# Shaping a minibinder against Thoeris ThsB

The target is ThsB, a TIR-like domain-containing protein of the bacterial Thoeris antiphage system. Its site spans helices and neighboring loops, mixing hydrophobic and charged side chains.

Target sequence, possibly one domain of the protein: MGKIRHKVFISYHHEDQEEVDQFIKTFDDERDVFIRRGLGLSMEDDIVKSDDTDYVMRRIRELYLKDSTVTIVLLGKCTWARKYVDWEIQSSLRQGETVTPNGLLGIKLPSYNNNGYPNRLNLNLLNEGESDCYARVKEYPSRKDSLSNWIDDAFDARTNRKSLINNPRDRFKNNRSC

Starting minibinder sequence: MSKKKNKNGKTKKEQNIEYLKELFRFLKKIPIAINKLKKQVITGTTKKSKEEIIEDFEFLFFVYEFTIEEIKETIKKL

Predicted structure:
């Protein structure tokens, strides 16, 4: 079986930038390309010229995630409090007839201090009496092959566990106090 | 400050300038998408529910705000 290449969107709090840079430097390779949150690489003219607004909205959502298939939330001290992290998770978990959600994986940064996870990530972790959940949270990886396996599992979840997604419309309107 | 180049022979400053150009390009296109949704609402040509329409506008506003913030942060890195 051949290796599947993954384009991985990184959601994080800007105050954790140094640890995030170190994570990417350590683990980025030809197999798993890590992409910082935000702007897509190119917004093509066909998007702006189209009268099909469903197409336009779908493409803008895809470009925001830079055509990634897995989202990693890098968990620092205050990541749970950030509205853009909440919205990035919400965008990652959107599904529809023509929309496959991103896999979702949380990874604790070395500075993580048990302040908790983003609420939307918690909604997709194992809860009372449940046998499975959509996302996983892992400690900071000591080896690349561990991370690769976690990314593969998150990628597989997009088809194998997507019925377990919990992605309510209500979201953070403001950052919370941390 | 190190003038380290990445695999493509670009310094960190050059990478940030390229990202900044992309952010401005994206910023210019978001209002066009907003206007298209506005026209659908005004002309009544959408089949989406009011809740779905509001969600689409909220997402476009979020992306616009996010892009502005990324521009500010990227300028700080130049």
């Amino acid at each position: 079986m051949g290796k599947i290449r993954h384009k991985v969107f990184i959601s994080y709090h800007h105050e954790d930038q140094e640890e995030v840079d170190q994570f990417i430097k350590t683990f980025d390779d030809e197999r798993d390309v890590f992409i910082r949150r935000g702007l897509g690489l190119s917004m093509e003219d066909d998007i702006v010229k189209s009268d099909d607004t469903d197409y336009v909205m779908r493409r803008i959502r895809e470009l925001y995630l830079k055509d990634s298939t897995v989202t990693i939330v890098l968990l620092g001290k205050c990541t749970w409090a950030r509205k853009y992290v909440d919205w990035e998770i919400q965008s990652s978990l959107r599904q529809g007839e023509t929309v496959t959600p991103n896999g979702l994986l949380g990874i604790k940064l070395p500075s993580y201090n048990n302040n908790g996870y983003p609420n939307r990530l918690n909604l997709n972790l194992l809860n009372e009496g449940e046998s499975d959940c959509y996302a996983r949270v892992k400690e900071y990886p000591s080896r690349k092959d561990s991370l690769s396996n976690w990314i593969d599992d998150a990628f597989d979840a997009r088809t194998n566990r997507k019925s377990l997604i919990n992605n309510p419309r209500d979201r953070f309107k403001n950052n919370r106090s941390c | 400050m190190s003038k380290k180049k990445n695999k493509n022979g670009k310094t960190k400053k050059e990478q940030n300038i390229e990202y900044l150009k992309e952010l401005f390009r994206f910023l210019k296109k978001i209002p066009i998408a907003i206007n298209k949704l506005k026209k659908q609402v005004i002309t009544g040509t959408t089949k989406k529910s009011k809740e779905e329409i509001i969600e689409d506008f909220e997402f476009l506003f979020f992306v616009y705000e996010f892009t502005i913030e990324e521009i500010k942060e990227t300028i700080k890195k130049l």

The 78-residue binder meets the site with two helices. All structures and binding effects here are computational predictions, not experimental measurements. Each mutant is made from, and compared with, the best design so far, called the template.

## Glu22Tyr/Phe62Leu

What happens when we introduce Glu22Tyr/Phe62Leu? The mutant is expected to be a weaker binder, so the template stays. On binder helix 1, Glu22 only grazes target Leu41 and Ser42, while Phe62 on helix 2 nestles against target Tyr64, Tyr84 and Trp87. The mutant cannot be placed reliably. Leucine may cover that aromatic cluster less well, but the two changes cannot be separated.

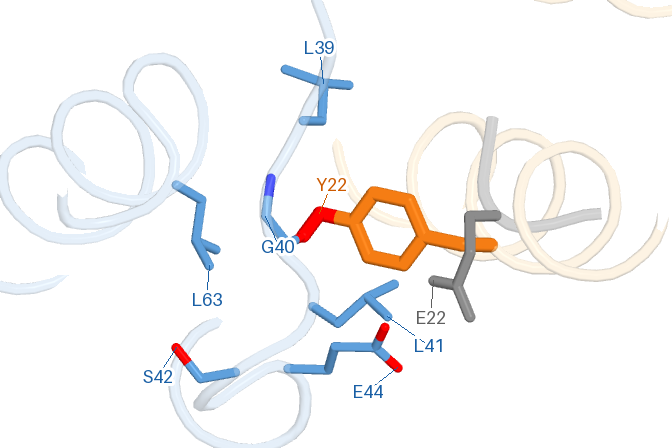
Glu22Tyr near target Leu41 and Ser42, with the old side chain gray, the new one orange and target residues blue. Throughout, dashed lines are the polar contacts of just the one model drawn; some don't hold up in repeat predictions, and the text doesn't count them.

## Lys29Ile/Lys36Ala/Glu52Gln

How does Lys29Ile/Lys36Ala/Glu52Gln fare? We expect a weaker binder and keep the template. Binder Lys29 hydrogen-bonds to the target backbone at Met43, and Lys36 does so at Val48 and Ser50; binder Glu52 has no lasting partner. The new pose is uncertain, but neither isoleucine nor alanine can supply those side-chain bonds, which may explain the loss.

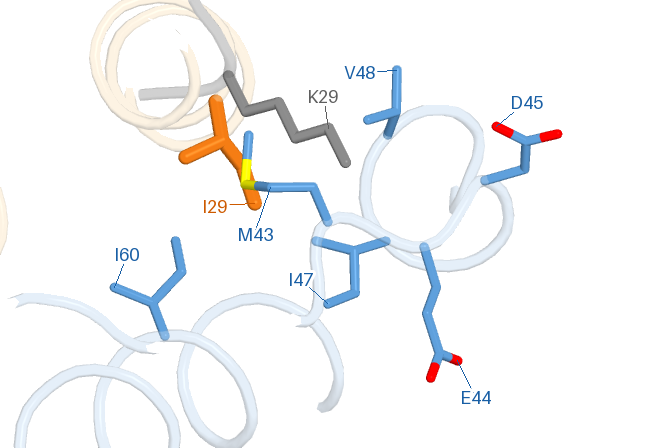
Lys29Ile beside target Met43, Asp45 and Val48.

## Phe26Lys/Gln40Glu/Phe66Gln

What about Phe26Lys/Gln40Glu/Phe66Gln? This mutant is expected to be a stronger binder and becomes the template. On helix 2, Phe66 rests against target Arg37, Tyr64 and Tyr84; its glutamine replacement keeps the Tyr84 contact and hydrogen-bonds to Tyr64. On helix 1, Glu40 preserves the bond to target Thr53, while Lys26 trades packing against target Leu39 and Met43 for glancing contacts. A polar group at binder position 66 plausibly helps, although no change is isolated.

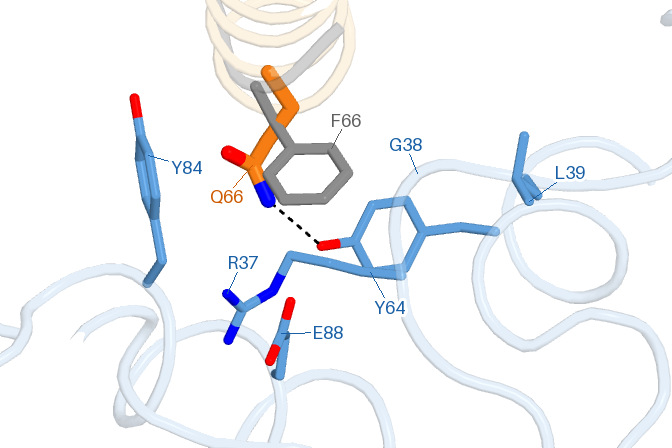
Phe66Gln among target Arg37, Tyr64, Tyr84 and Glu88.

## Lys29Tyr/Glu55His/Glu70His

Where does Lys29Tyr/Glu55His/Glu70His take us? A weaker binder is expected, and the changes are dropped. Binder Tyr29 leans on target Val48 but gives up lysine's bond to Met43 and salt bridge to Asp45. Binder His55 bonds to target Arg94, and His70 touches target Arg37, while binder Glu58 loses its bridge to target Arg171. The lost charge pairs may outweigh the new contacts.

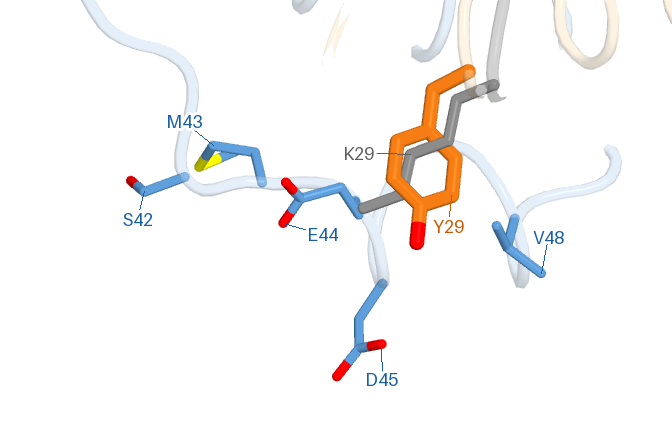
Lys29Tyr near target Met43, Asp45 and Val48.

## Glu58Ile/Phe59Ser

What would you predict for Glu58Ile/Phe59Ser? It is expected to be a much weaker binder, and the template stands. On helix 2, Glu58 pairs with target Arg171, and Phe59 lies against target Ile60, Arg61 and Tyr64. No dependable pose emerges, but removing a charge and a large ring together probably strips this helix of important support.

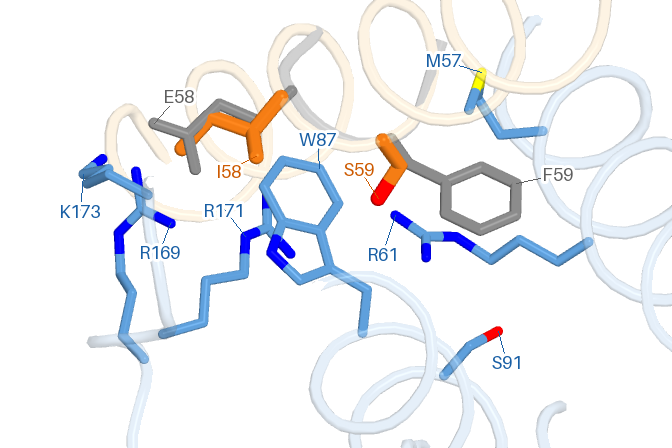
Glu58Ile/Phe59Ser laid onto the template's pose, near target Arg61, Trp87 and Arg171.

## Lys29Ile/Lys36Ser/Gln66Lys

Which way does Lys29Ile/Lys36Ser/Gln66Lys go? It is expected to be a weaker binder and is set aside. Binder Ile29 meets target Glu44, Ile47 and Ile60, Ser36 bonds to target Thr53, and binder Lys66 bridges to target Glu88. However, the original lysines' backbone bonds disappear, along with their bridges to target Asp45 and Asp51. Those losses on helix 1 could mask a useful charge on helix 2.

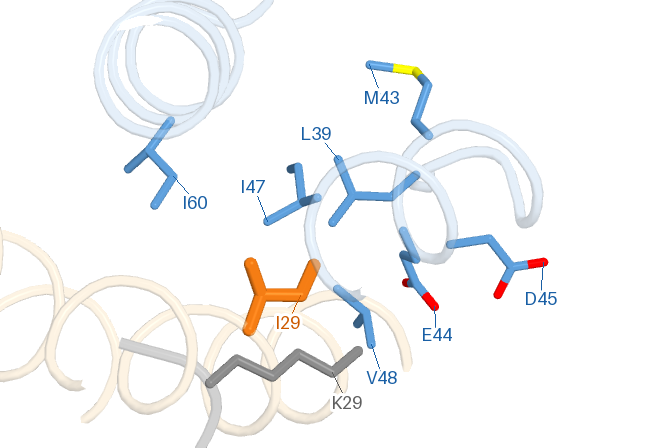
Lys29Ile among target Glu44, Ile47 and Ile60.

## Glu22Leu/Asp56Thr/Glu70Gln

What follows from replacing three acids in Glu22Leu/Asp56Thr/Glu70Gln? We expect a far weaker binder and retain the template. There, Glu22 bonds to the backbone of target Ser42, Glu70 touches target Gly38, and Asp56 contacts target Met57 while pairing with Arg61. Losing that salt bridge is one possible cause, though the mutant's placement is unresolved and its overall charge also differs.

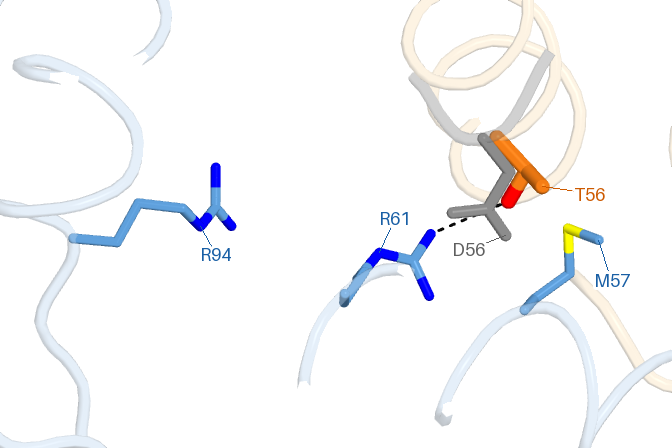
Asp56Thr beside target Met57, Arg61 and Arg94.

## Ile32Met/Asp56Leu/Phe62Ile

How does the target receive Ile32Met/Asp56Leu/Phe62Ile? The mutant is expected to be a much weaker binder and goes no further. Binder Ile32 normally touches target Val48; without a trustworthy pose, methionine's role is unknown. Leucine cannot reproduce the bridge to target Arg61, and isoleucine offers no ring to the target's aromatic cluster. Either loss might contribute.

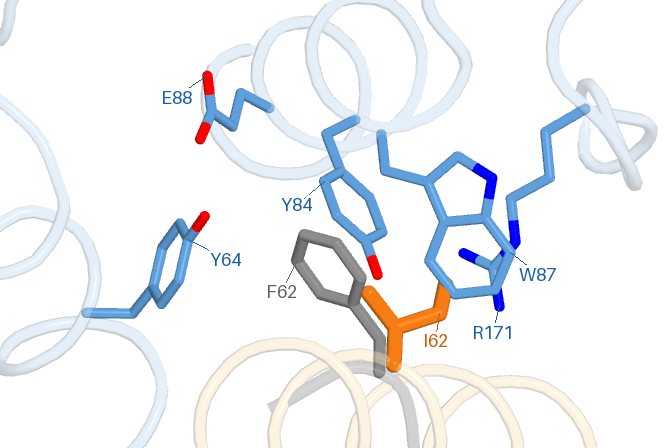
Phe62Ile laid onto the template's pose, facing target Tyr64, Tyr84 and Trp87.

## Ala33Gly

What does removing one methyl group with Ala33Gly do? The expected result is a weaker binder, so alanine stays. Binder Ala33 only brushes target Val56 and Ile60, and the mutant's pose is uncertain, so contacts explain little. Glycine's flexibility may destabilize helix 1.

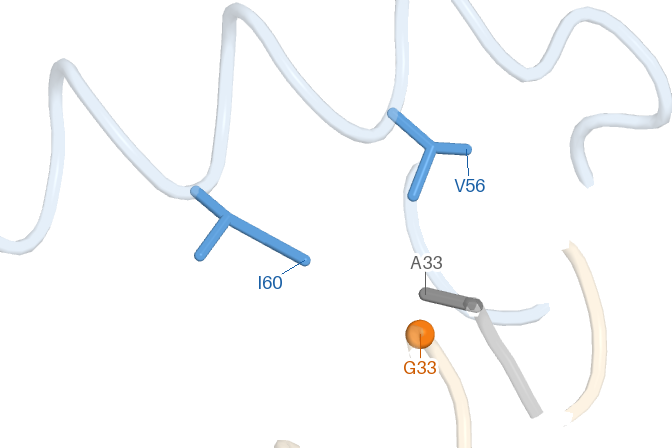
Ala33Gly opposite target Val56 and Ile60.

## Leu60Ile

And an exchange of isomers, Leu60Ile? A far weaker binder is expected, and leucine is kept. Binder Leu60 fits against target Met57 and Ile60, whereas the mutant finds no convincing arrangement. Isoleucine branches closer to the backbone, which may spoil the fit or strain helix 2 despite its similar hydrophobicity.

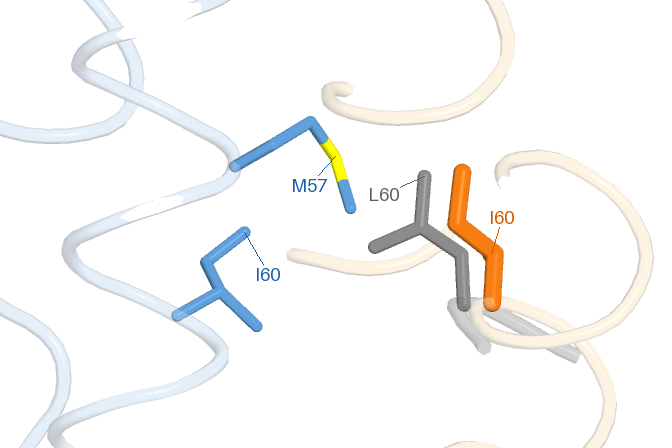
Binder Leu60Ile laid onto the template's pose, beside target Met57 and Ile60.

## Phe59Ile

How does Phe59Ile compare with the template? It is expected to be a weaker binder and is not adopted. This single change removes the ring that spans target Ile60, Arg61 and Tyr64. The new contacts cannot be read reliably, but a smaller, branched side chain probably covers that surface less fully.

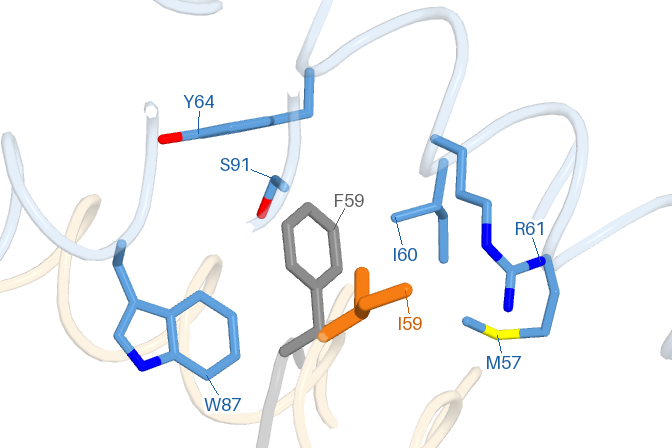
Phe59Ile near target Ile60, Arg61 and Tyr64.

## Lys29Met/Phe59Lys/Glu65Leu

What comes of Lys29Met/Phe59Lys/Glu65Leu? We expect a much weaker binder, leaving the template unchanged. The changes remove the binder charges that pair with target Asp45 and Lys83, and replace the ring beside target Arg61 with a positive charge. Lost packing and repulsion are both plausible, although no reliable pose is available to check them.

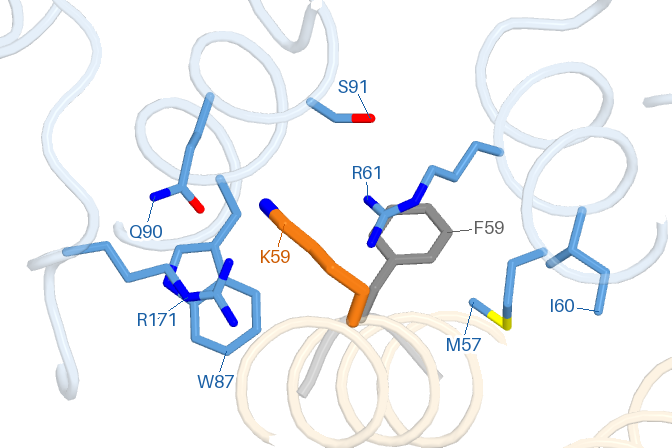
Phe59Lys laid onto the template's pose, near target Ile60, Arg61 and Trp87.

## Gln66Arg

What is the effect of Gln66Arg alone? The mutant is expected to be a stronger binder and takes over as the template. Glutamine bonds to target Tyr64 and touches Tyr84. Arginine lies along both rings and target Leu39, and forms a salt bridge with target Glu88. Binder Glu65 also regains a hydrogen bond to target Tyr84. A long, positive side chain seems to suit this aromatic surface with an acid beside it.

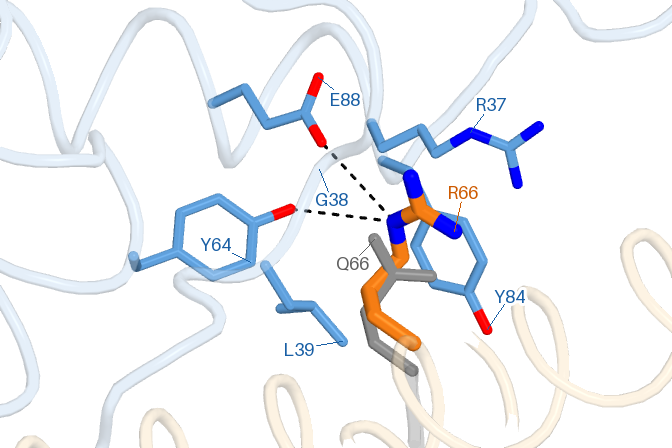
Gln66Arg among target Leu39, Tyr64, Tyr84 and Glu88.

## Phe62Trp

What if we enlarge a ring with Phe62Trp? We expect a weaker binder, so phenylalanine remains. Tryptophan still meets target Tyr64, Tyr84 and Trp87, and also reaches Glu88. Elsewhere, binder Tyr19 and Glu70 lose touch with target Arg37, binder Arg66 approaches that same positive residue, and binder Lys36 loses its bridge to target Asp51. Accommodating the extra bulk may unsettle the wider interface.

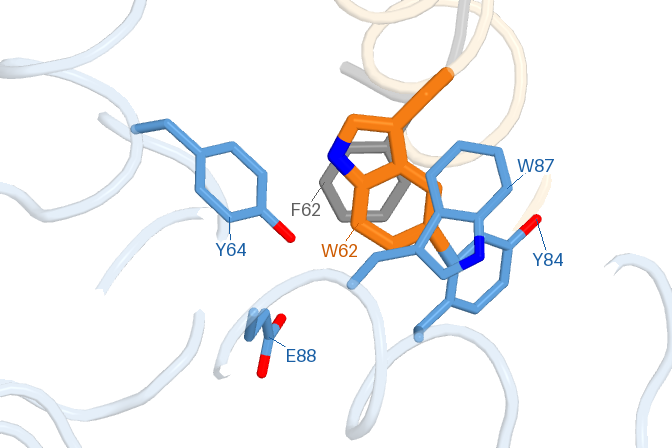
Phe62Trp against target Tyr64, Tyr84, Trp87 and Glu88.

## Lys26Phe/Glu73Lys

Where does Lys26Phe/Glu73Lys lead? This mutant is expected to be a much stronger binder, and it becomes the template. Binder Lys26 bonds to the backbone of target Gly40; with phenylalanine, in a shifted pose, the position instead meets target Ile60, Leu63 and Tyr64. On helix 2, Glu73 merely skims target His14, whereas Lys73 hydrogen-bonds to target Tyr12 and Gln17. Binder Lys29 leaves target Met43 and Asp45 for Leu63, and binder Ala33 settles against target Ile60.

The restored phenylalanine thus has different partners from those in the starting design. Its packing and the new hydrogen bonds may both help, but their shares are unknown.

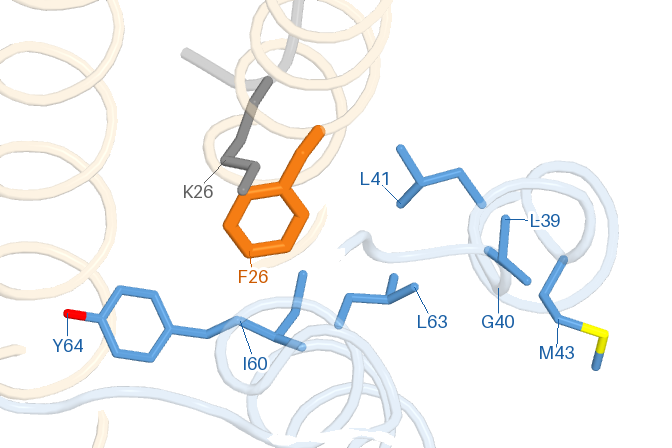
Lys26Phe with target Gly40, Ile60, Leu63 and Tyr64.

## Lys7Asp

What does the charge reversal Lys7Asp bring? An about equally strong binder is expected, and the template stays. In a binder loop, Lys7 pairs with target Asp32 but sits near positive Arg5. Aspartate instead touches target Glu30, another like charge. Neither arrangement is cleanly complementary, and this loop may contribute little.

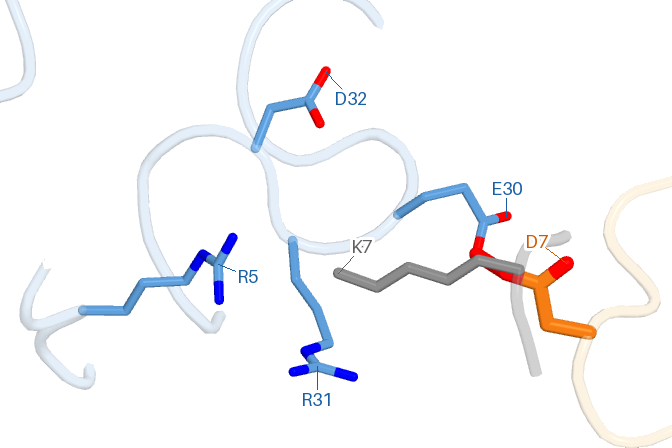
Lys7Asp near target Arg5, Glu30 and Asp32.

## Lys36Gln/Phe62Asp/Val63Asp

How about Lys36Gln/Phe62Asp/Val63Asp? It is expected to be a far weaker binder and is discarded. Binder Lys36 bonds to the target backbone at Val48 and Ser50, Phe62 occupies the aromatic cluster, and Val63 touches target Tyr64. The mutant's pose is undetermined, but burying two carboxylates against those rings would probably be costly, and glutamine may not replace lysine's bonds.

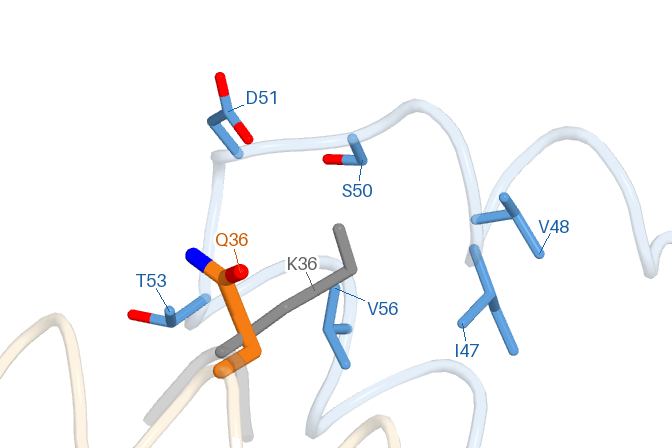
Lys36Gln laid onto the template's pose, near target Val48, Ser50 and Asp51.

## Leu37Asn

What do you expect from Leu37Asn? The prediction is a binder of much the same strength, so we keep the template. On helix 1, Leu37 scarcely reaches target Thr53, while asparagine makes firmer contact. Binder Lys36 gains a backbone bond to target Ile47, but binder Lys48 loses its bridge to target Asp54. These effects may cancel.

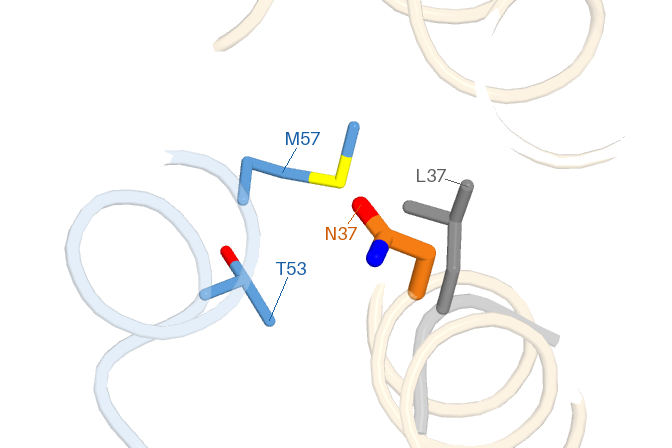
Leu37Asn beside target Thr53 and Met57.

## What does this target want from a binder?

The best design is the template reached with Lys26Phe/Glu73Lys. Because position 26 returns to phenylalanine, its net changes are Gln40Glu/Phe66Arg/Glu73Lys. It is expected to be a much stronger binder than the starting design, and its interface is modelled with confidence.

Final sequence: MSKKKNKNGKTKKEQNIEYLKELFRFLKKIPIAINKLKKEVITGTTKKSKEEIIEDFEFLFFVYERTIEEIKKTIKKL

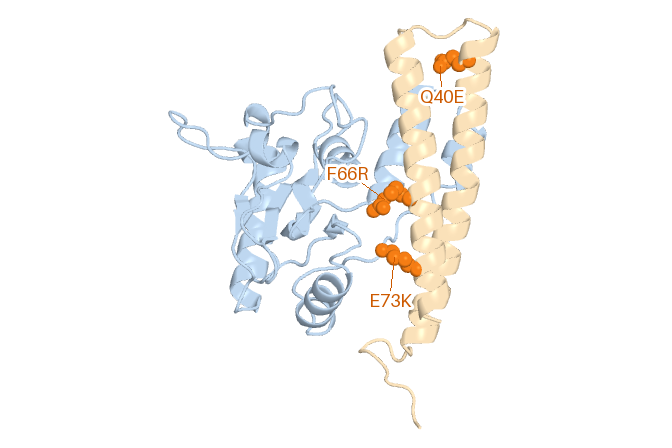
The final complex, with the target pale blue, the binder pale orange and side chains that differ from the start as orange spheres.

The predictions favor a closely fitted hydrophobic center on binder helix 2: Phe59 against target Arg61, Leu60 against target Met57 and Ile60, and Phe62 against target Tyr64, Tyr84 and Trp87. On helix 1, they favor alanine over glycine at position 33, and Phe26 when it accompanies Lys73 on helix 2.

Around that center, they favor polar side chains that reach specific partners. Binder Arg66, pairing with target Glu88, has the clearest support. Evidence from combined changes also points to binder Lys36 for the target backbone, Lys73 for target Tyr12 and Gln17, and acids at binder positions 56 and 58, near target Arg61 and Arg171.

The predictions disfavor isoleucine at binder positions 59 or 60 and tryptophan at 62, as well as combinations that put charges into the hydrophobic center or replace Lys29 or Lys36. Binder positions 7 and 37 appear more tolerant, at least of the changes tried.